Scientist: The target is an HD domain-containing protein from Chloroflexota.

Target sequence: MSSRQRWFYRTRQFISALIAVIHLEERVLLVRALSDPQLLLFERMPRFVQRHSLDVYHTLVRTGHTNPYLLQAALLHDCGKVDEEGRAIPLLYYGLIVLLQHHAPGWYERAARNGRGVLYPFALHASHEKRSVAYAESVGSHPDVVRILRDYAEQRATPCAQALRAADDAN

Starting binder: MDEEFTPEELRAVARLDEAARRGGDNFEDLRYYVREFLRALGLDSPEVFRIADEILLAIQRAYEAA

Computed backbone of the complex, before any changes:
Amino acid sequence: MSSRQRWFYRTRQFISALIAVIHLEERVLLVRALSDPQLLLFERMPRFVQRHSLDVYHTLVRTGHTNPYLLQAALLHDCGKVDEEGRAIPLLYYGLIVLLQHHAPGWYERAARNGRGVLYPFALHASHEKRSVAYAESVGSHPDVVRILRDYAEQRATPCAQALRAADDAN
Amino acid sequence: MDEEFTPEELRAVARLDEAARRGGDNFEDLRYYVREFLRALGLDSPEVFRIADEILLAIQRAYEAA
Repeated sequence: MSSRQRWFYRTRQFISALIAVIHLEERVLLVRALSDPQLLLFERMPRFVQRHSLDVYHTLVRTGHTNPYLLQAALLHDCGKVDEEGRAIPLLYYGLIVLLQHHAPGWYERAARNGRGVLYPFALHASHEKRSVAYAESVGSHPDVVRILRDYAEQRATPCAQALRAADDAN
Repeated sequence: MDEEFTPEELRAVARLDEAARRGGDNFEDLRYYVREFLRALGLDSPEVFRIADEILLAIQRAYEAA
């Protein structure tokens, strides 16, 4: 896939997530799949992040994965996109990040490192994987959930982390 | 290291942040400031501007659906 094709694909994925809905049967699925504290982590994410997380979950199920801890990790892997005070990355900044990661990745990386004031949302985005591990652990998730998320955040080549990465990349 | 951003880049992102905080349904205002920010970064091609507009329209629809 060419760089231009990847750019259009990622932009279209973001736009699709913004306008997507969470269906009633998916709300039932979430209540069954997650503990109450885990569900709170999921529910405080913006709707488009919730939609993406469910799409990752469905991709794993569709491709034959049944490990409940992998499936919980999929639902929680982006919960660190909200900070400790409950502030989410504003939608405008997500749009900017989509553009910048493709067209000006150096600028994005510098903004994320500086992480102050108007640049804070970039730092929040860049660190979200580590924050997701911490949140999942803090609400008492099963050790396997935390391990899968940690391996994912550290880019380790364990089977569940690789499955999660593949499902995440598909969405 | 110490000069990681031009003053133009910092002003553009700050003005955009301020416009965004004023309200989510002022599409023309956000479009203007997004384009000024992209220009500051040298990303002023018609293709980039068109995609940025599509992203902003999708964001506006997401706010209206809430």

Colleague: Every structure and outcome here comes from prediction, and none has been confirmed by experiment.

Scientist: The first trial changes the binder's Leu16 to Ser, Leu43 to Ile and Ala52 to Asp. What happens?

Colleague: Predicted binding is much weaker, so the starting design remains the running best. Originally, Leu16 in helix 1 rests against target Leu92 and Leu96, loop residue Leu43 meets target His103, and Ala52 in helix 3 grazes target Leu99. The variant cannot be placed reliably on the target. Polar groups facing those leucines are a plausible cause, though the three changes cannot be separated.

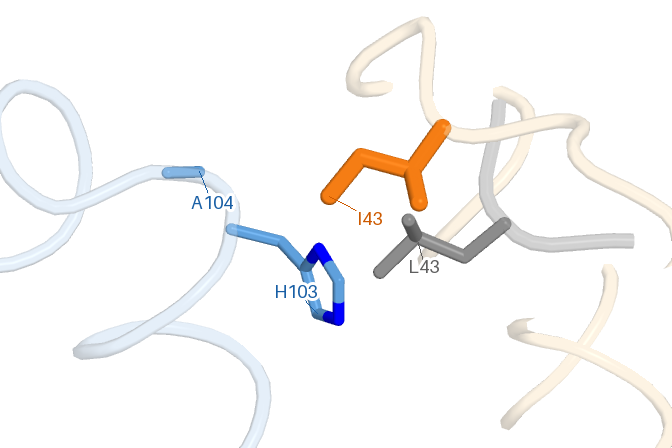
Binder Leu43 to Ile beside target His103 and Ala104, with the old side chain gray, the new one orange and target residues blue. These views use one predicted model apiece and draw its polar contacts as dashes; a bond that most other predictions lack is treated as absent in the text.

Scientist: What about Val13 to Leu with Ala66 to Gln?

Colleague: Predicted binding is improved, and both changes enter the running best. In helix 1, Val13 only brushes target Val118 and Leu119, whereas the longer leucine settles against target Tyr93 and Val118. The binder's terminal residue 66 makes no lasting contact either way, so fuller hydrophobic packing at 13 is the likelier explanation.

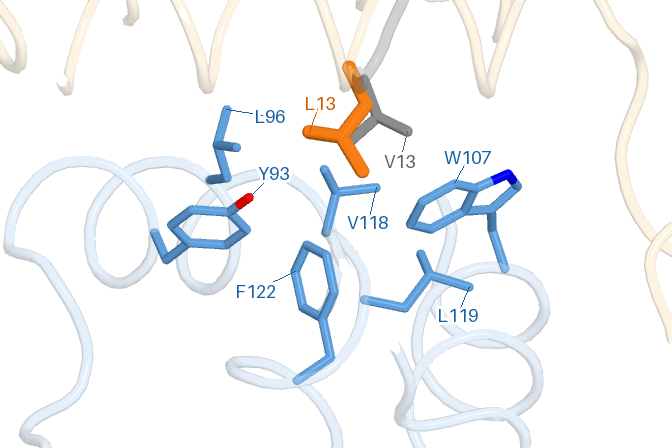
Binder Val13 to Leu near target Tyr93, Val118 and Leu119.

Scientist: And Leu41 to Ile, Leu57 to Val and Arg61 to Glu?

Colleague: Computed binding stays about level, and the changes are not kept. Isoleucine at 41, in helix 2, preserves leucine's nonpolar contact with target Trp107. In helix 3, position 57 stays clear of the target, and Glu61 just reaches target Ile19.

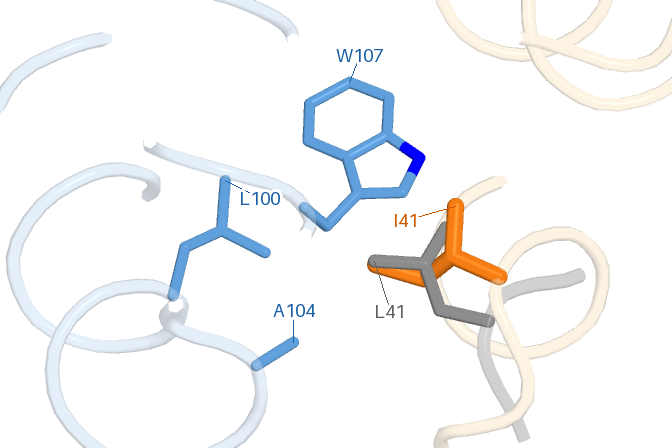
Binder Leu41 to Ile beside target Leu100, Ala104 and Trp107.

Scientist: How does Asp17 to Thr with Ala58 to Val fare?

Colleague: Predicted binding is essentially unchanged, so the running best stands. In helix 1, threonine keeps aspartate's hydrogen bond to target Tyr93 but loses its contact with target Val118. In helix 3, the larger valine touches target Thr11 as well as Ile15. These effects may cancel, or both may be small.

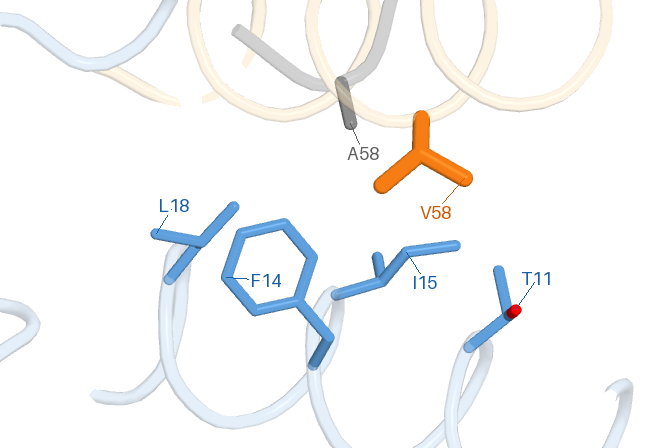
Binder Ala58 to Val near target Thr11, Phe14, Ile15 and Leu18.

Scientist: What comes of Ala14 to Leu and Ile59 to Phe?

Colleague: The calculation shows no real preference, and neither is retained. Leu14 in helix 1 leans on target Val118, which alanine hardly reaches. In helix 3, Ile59 contacts target Leu91, while the aromatic ring also covers target Phe14, Leu18 and Leu92. However, binder Leu13 loses target Tyr93 and binder Tyr63 loses target Leu91, perhaps offsetting the gains.

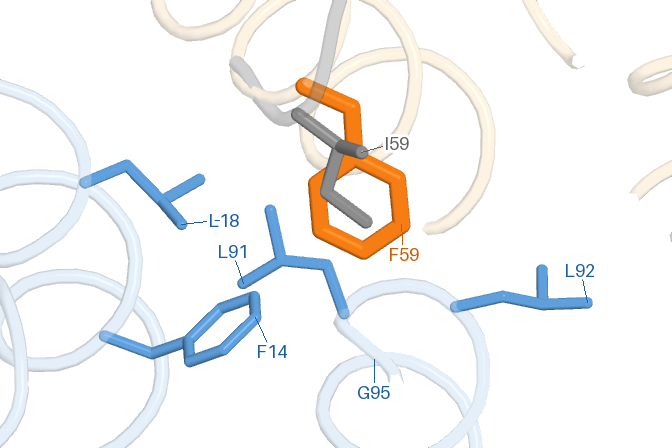
Binder Ile59 to Phe among target Phe14, Leu18, Leu91 and Leu92.

Scientist: Now Met1 to Gln, Glu4 to Gln and Gln66 to His?

Colleague: Predicted binding is about the same, leaving the running best in place. These changes sit in the binder's end loops. Residue 1 still skims target Asn114, and residue 4 stays against target Arg110 but loses its backbone hydrogen bond there. His66 gains a contact with target Arg47, with no net benefit to the set.

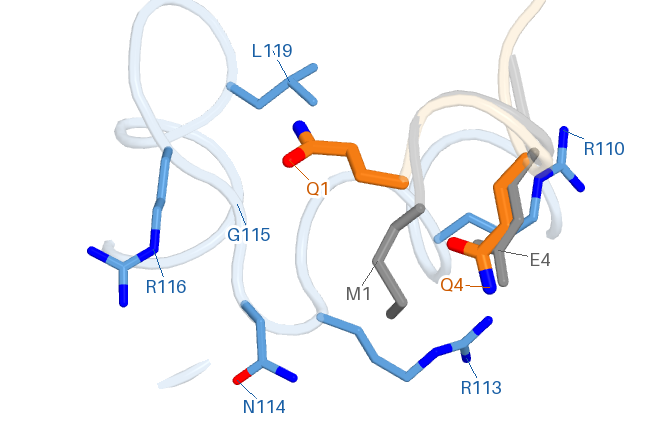
Binder Glu4 to Gln and Met1 to Gln near target Arg110 and Asn114.

Scientist: What does Leu41 to Gln with Glu54 to Gly do?

Colleague: Computed binding goes down sharply, and the pair is dropped. Gln41 still lies against target Trp107 and even adds a hydrogen bond to it, while Gly54 loses only a faint touch on target Ile15. The contacts alone don't explain the fall. Burying a polar amide may be costly, and glycine may destabilize helix 3.

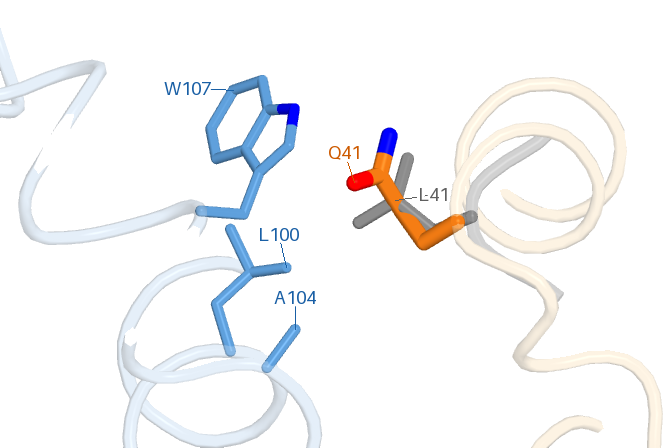
Binder Leu41 to Gln beside target Leu100, Ala104 and Trp107.

Scientist: And Glu3 to Asp, Phe5 to Leu and Ala20 to Gly?

Colleague: This set is favored by the calculation, and all three join the running best. In the opening loop, Leu5 keeps phenylalanine's contacts with target Trp107, Arg110, Ala111 and Leu119, giving up Asn114. Residue 3 remains off the target, and residue 20 in helix 1 still grazes target Leu92. Binder Ile55 picks up target Gly95, but the contacts don't clearly explain the gain or single out one change.

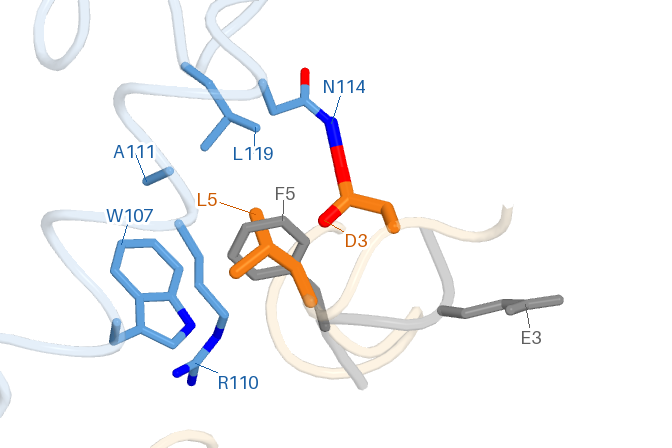
Binder Phe5 to Leu and Glu3 to Asp, with target Trp107, Arg110, Ala111 and Leu119.

Scientist: How about Asp17 to Ser with Leu56 to Lys?

Colleague: Predicted binding is reduced, so neither carries forward. Ser17 keeps the hydrogen bond and packing with target Tyr93 but loses target Val118. Threonine loses that contact too, in a trial with no net penalty, which casts some suspicion on Lys56. It puts a charge in helix 3 where leucine lightly touches target Leu92, and it makes no stable target contact itself.

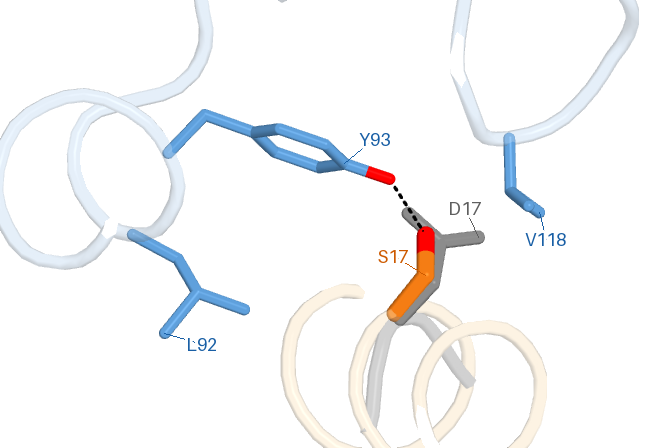
Binder Asp17 to Ser near target Leu92, Tyr93 and Val118.

Scientist: What about Glu9 to Gln together with Ile59 to Phe?

Colleague: Computed binding hardly moves, and the running best stays. In helix 1, Gln9 hydrogen-bonds to and rests on target Trp107 as glutamate does, suggesting the charge is dispensable. Phe59 again spreads over target Phe14, Leu18, Leu91 and Leu92, while binder Tyr63 again loses Leu91.

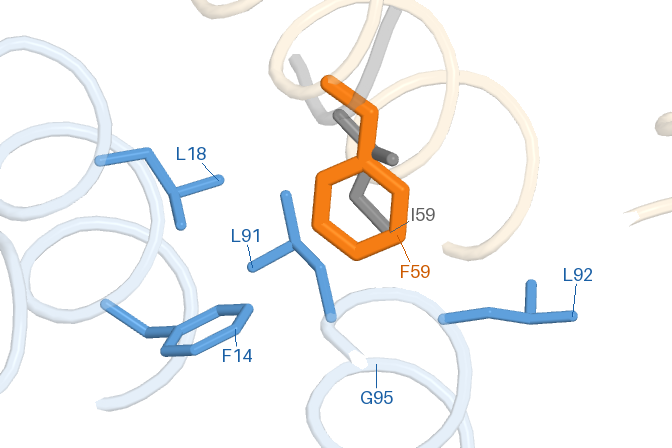
Binder Ile59 to Phe with target Phe14, Leu18, Leu91 and Leu92.

Scientist: And if Ile59 to Phe comes with Met1 to Ser?

Colleague: Predicted binding is effectively unchanged, and the pair is set aside. Neither version of residue 1 holds the target, so this is a cleaner look at Phe59. The ring makes the same broad contacts, but binder Tyr63 loses target Leu91 and binder Ile55 loses target Gly95. Extra bulk here seems to trade one contact for another.

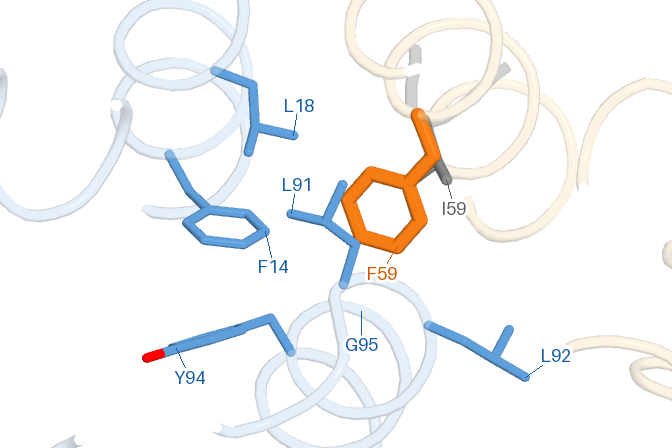
Binder Ile59 to Phe near target Phe14, Leu91, Tyr94 and Gly95.

Scientist: What happens with Leu41 to Ile and Ile55 to Val?

Colleague: The calculation rates this about even with the running best, which stays. Ile41 again maintains contact with target Trp107. In helix 3, the shorter Val55 keeps target Gly95 but no longer reaches Thr11 or Leu99. Binder Ile51 now meets target Leu99, which may compensate.

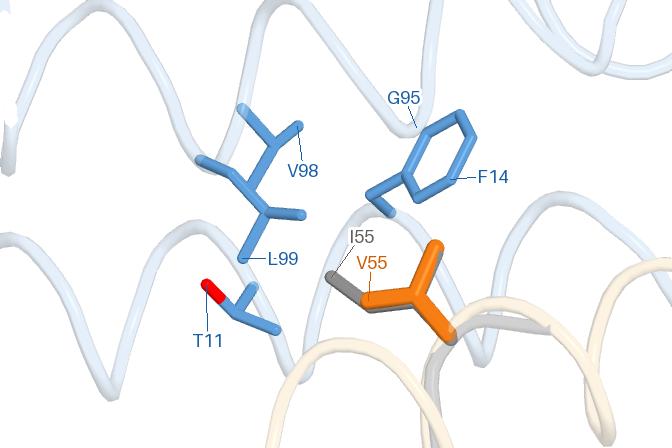
Binder Ile55 to Val beside target Thr11, Gly95 and Leu99.

Scientist: And Phe37 to Met with Leu41 to Val?

Colleague: That pair is strongly disfavored by the calculation and is discarded. In the running best, Phe37 in helix 2 lies across target Leu96, Leu100 and Trp107, and binder Leu41 shares that tryptophan. The variant has no trustworthy bound arrangement, so its contacts are unknown. Removing the ring while shortening its neighbor may leave this hydrophobic patch poorly filled.

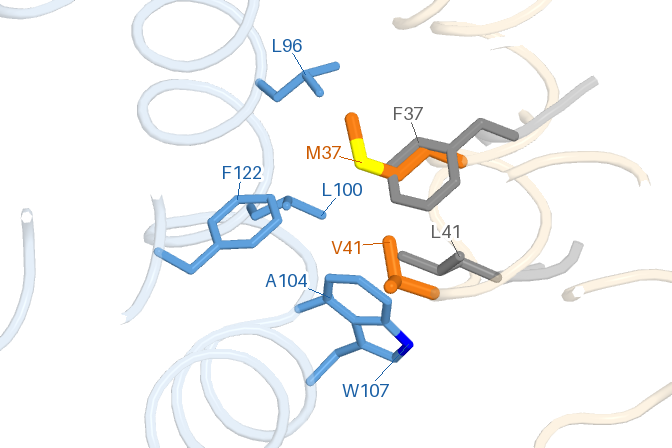
Binder Phe37 to Met and Leu41 to Val, overlaid on the earlier design's pose, with target Leu96, Leu100 and Trp107.

Scientist: What about Leu5 to Phe, Ile51 to Glu and Ile59 to Phe?

Colleague: Predicted binding is roughly unchanged, and none is adopted. Phe5 regains target Asn114. In helix 3, position 51 exchanges packing against target Trp7 for a hydrogen bond to target His103, while residue 59 shifts from target Leu91 to Gly95. Restoring Phe5 without a net loss is a reason not to credit Leu5 alone for the earlier gain.

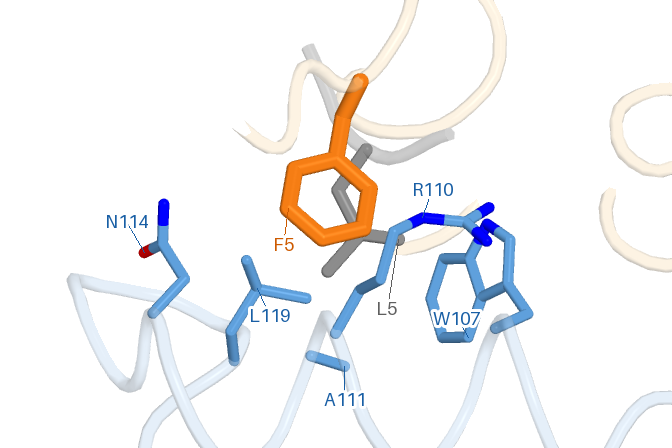
Binder Leu5 to Phe near target Trp107, Arg110, Asn114 and Leu119.

Scientist: How do Phe37 to Trp and Ile59 to Tyr fare?

Colleague: Computed binding holds about steady, so the running best remains. Trp37 covers target Leu96, Leu100 and Trp107 just as phenylalanine does, suggesting room for a larger ring. Tyr59 reaches target Leu92 in addition to Leu91, but binder Leu38, Ile55 and Tyr63 each give up some packing.

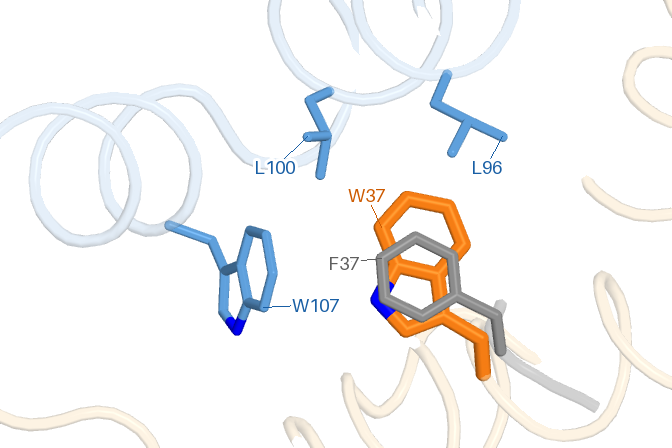
Binder Phe37 to Trp beside target Leu96, Leu100 and Trp107.

Scientist: And Leu16 to Phe with Ile59 to Met?

Colleague: Predicted binding is weaker, and both are left behind. Phe16 keeps leucine's partners, target Leu92 and Leu96, and Met59 adds target Phe14 and Leu92 to Leu91, so lost contacts don't explain it. Since other large side chains at 59 appear tolerated, an awkward fit of the ring at 16 is a reasonable guess.

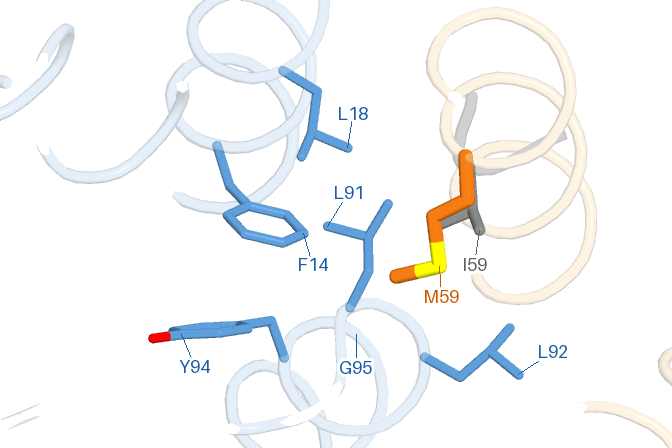
Binder Ile59 to Met among target Phe14, Leu91 and Leu92.

Scientist: What about Asp3 to Asn with Ile59 to Gln?

Colleague: The pair is neither favored nor disfavored, and it is not kept. Residue 3, previously free of the target, gains a backbone hydrogen bond with target Arg110. Gln59 stays against target Leu91 and hydrogen-bonds to its backbone, which may help accommodate the amide, while binder Tyr63 loses that leucine.

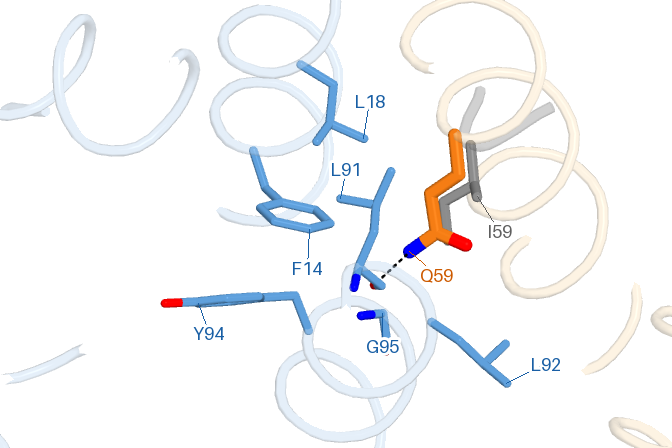
Binder Ile59 to Gln near target Leu91, Leu92 and Gly95.

Scientist: Which design is best overall?

Colleague: The one from the eighth trial, carrying Glu3 to Asp, Phe5 to Leu, Val13 to Leu, Ala20 to Gly and Ala66 to Gln. Its predicted binding is stronger than the starting design's, and its interface is modelled with confidence.

Final binder: MDDELTPEELRALARLDEAGRRGGDNFEDLRYYVREFLRALGLDSPEVFRIADEILLAIQRAYEAQ

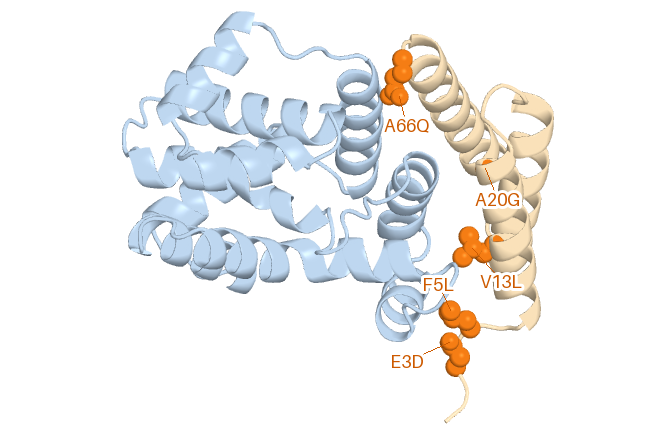
The whole final complex, with the target pale blue, the binder pale orange and side chains that differ from the start as orange spheres.

Scientist: So what does this target want from a binder?

Colleague: The predictions favor a well-fitted hydrophobic face, though grouped changes make each position's role an inference. Around target Leu96, Leu100 and Trp107, they favor an aromatic ring at binder position 37 and leucine or isoleucine at 41, with leucine or phenylalanine at 5. Leucine suits binder position 13, against target Val118, and 16, against target Leu92 and Leu96. Polar side chains at binder positions 9 and 17 supply hydrogen bonds to target Trp107 and Tyr93, respectively.

In helix 3, isoleucine or valine at 55 covers target Gly95. Position 59 accepts varied side chains near target Leu91, but no design replacing its isoleucine improves predicted binding, even with added contacts. The calculation disfavors combinations that put serine or phenylalanine at 16, make 41 polar, or shrink 37 and 41 together. Charges at 52 or 56 and glycine at 54 are also worth avoiding, since they appear only in designs with weaker predicted binding.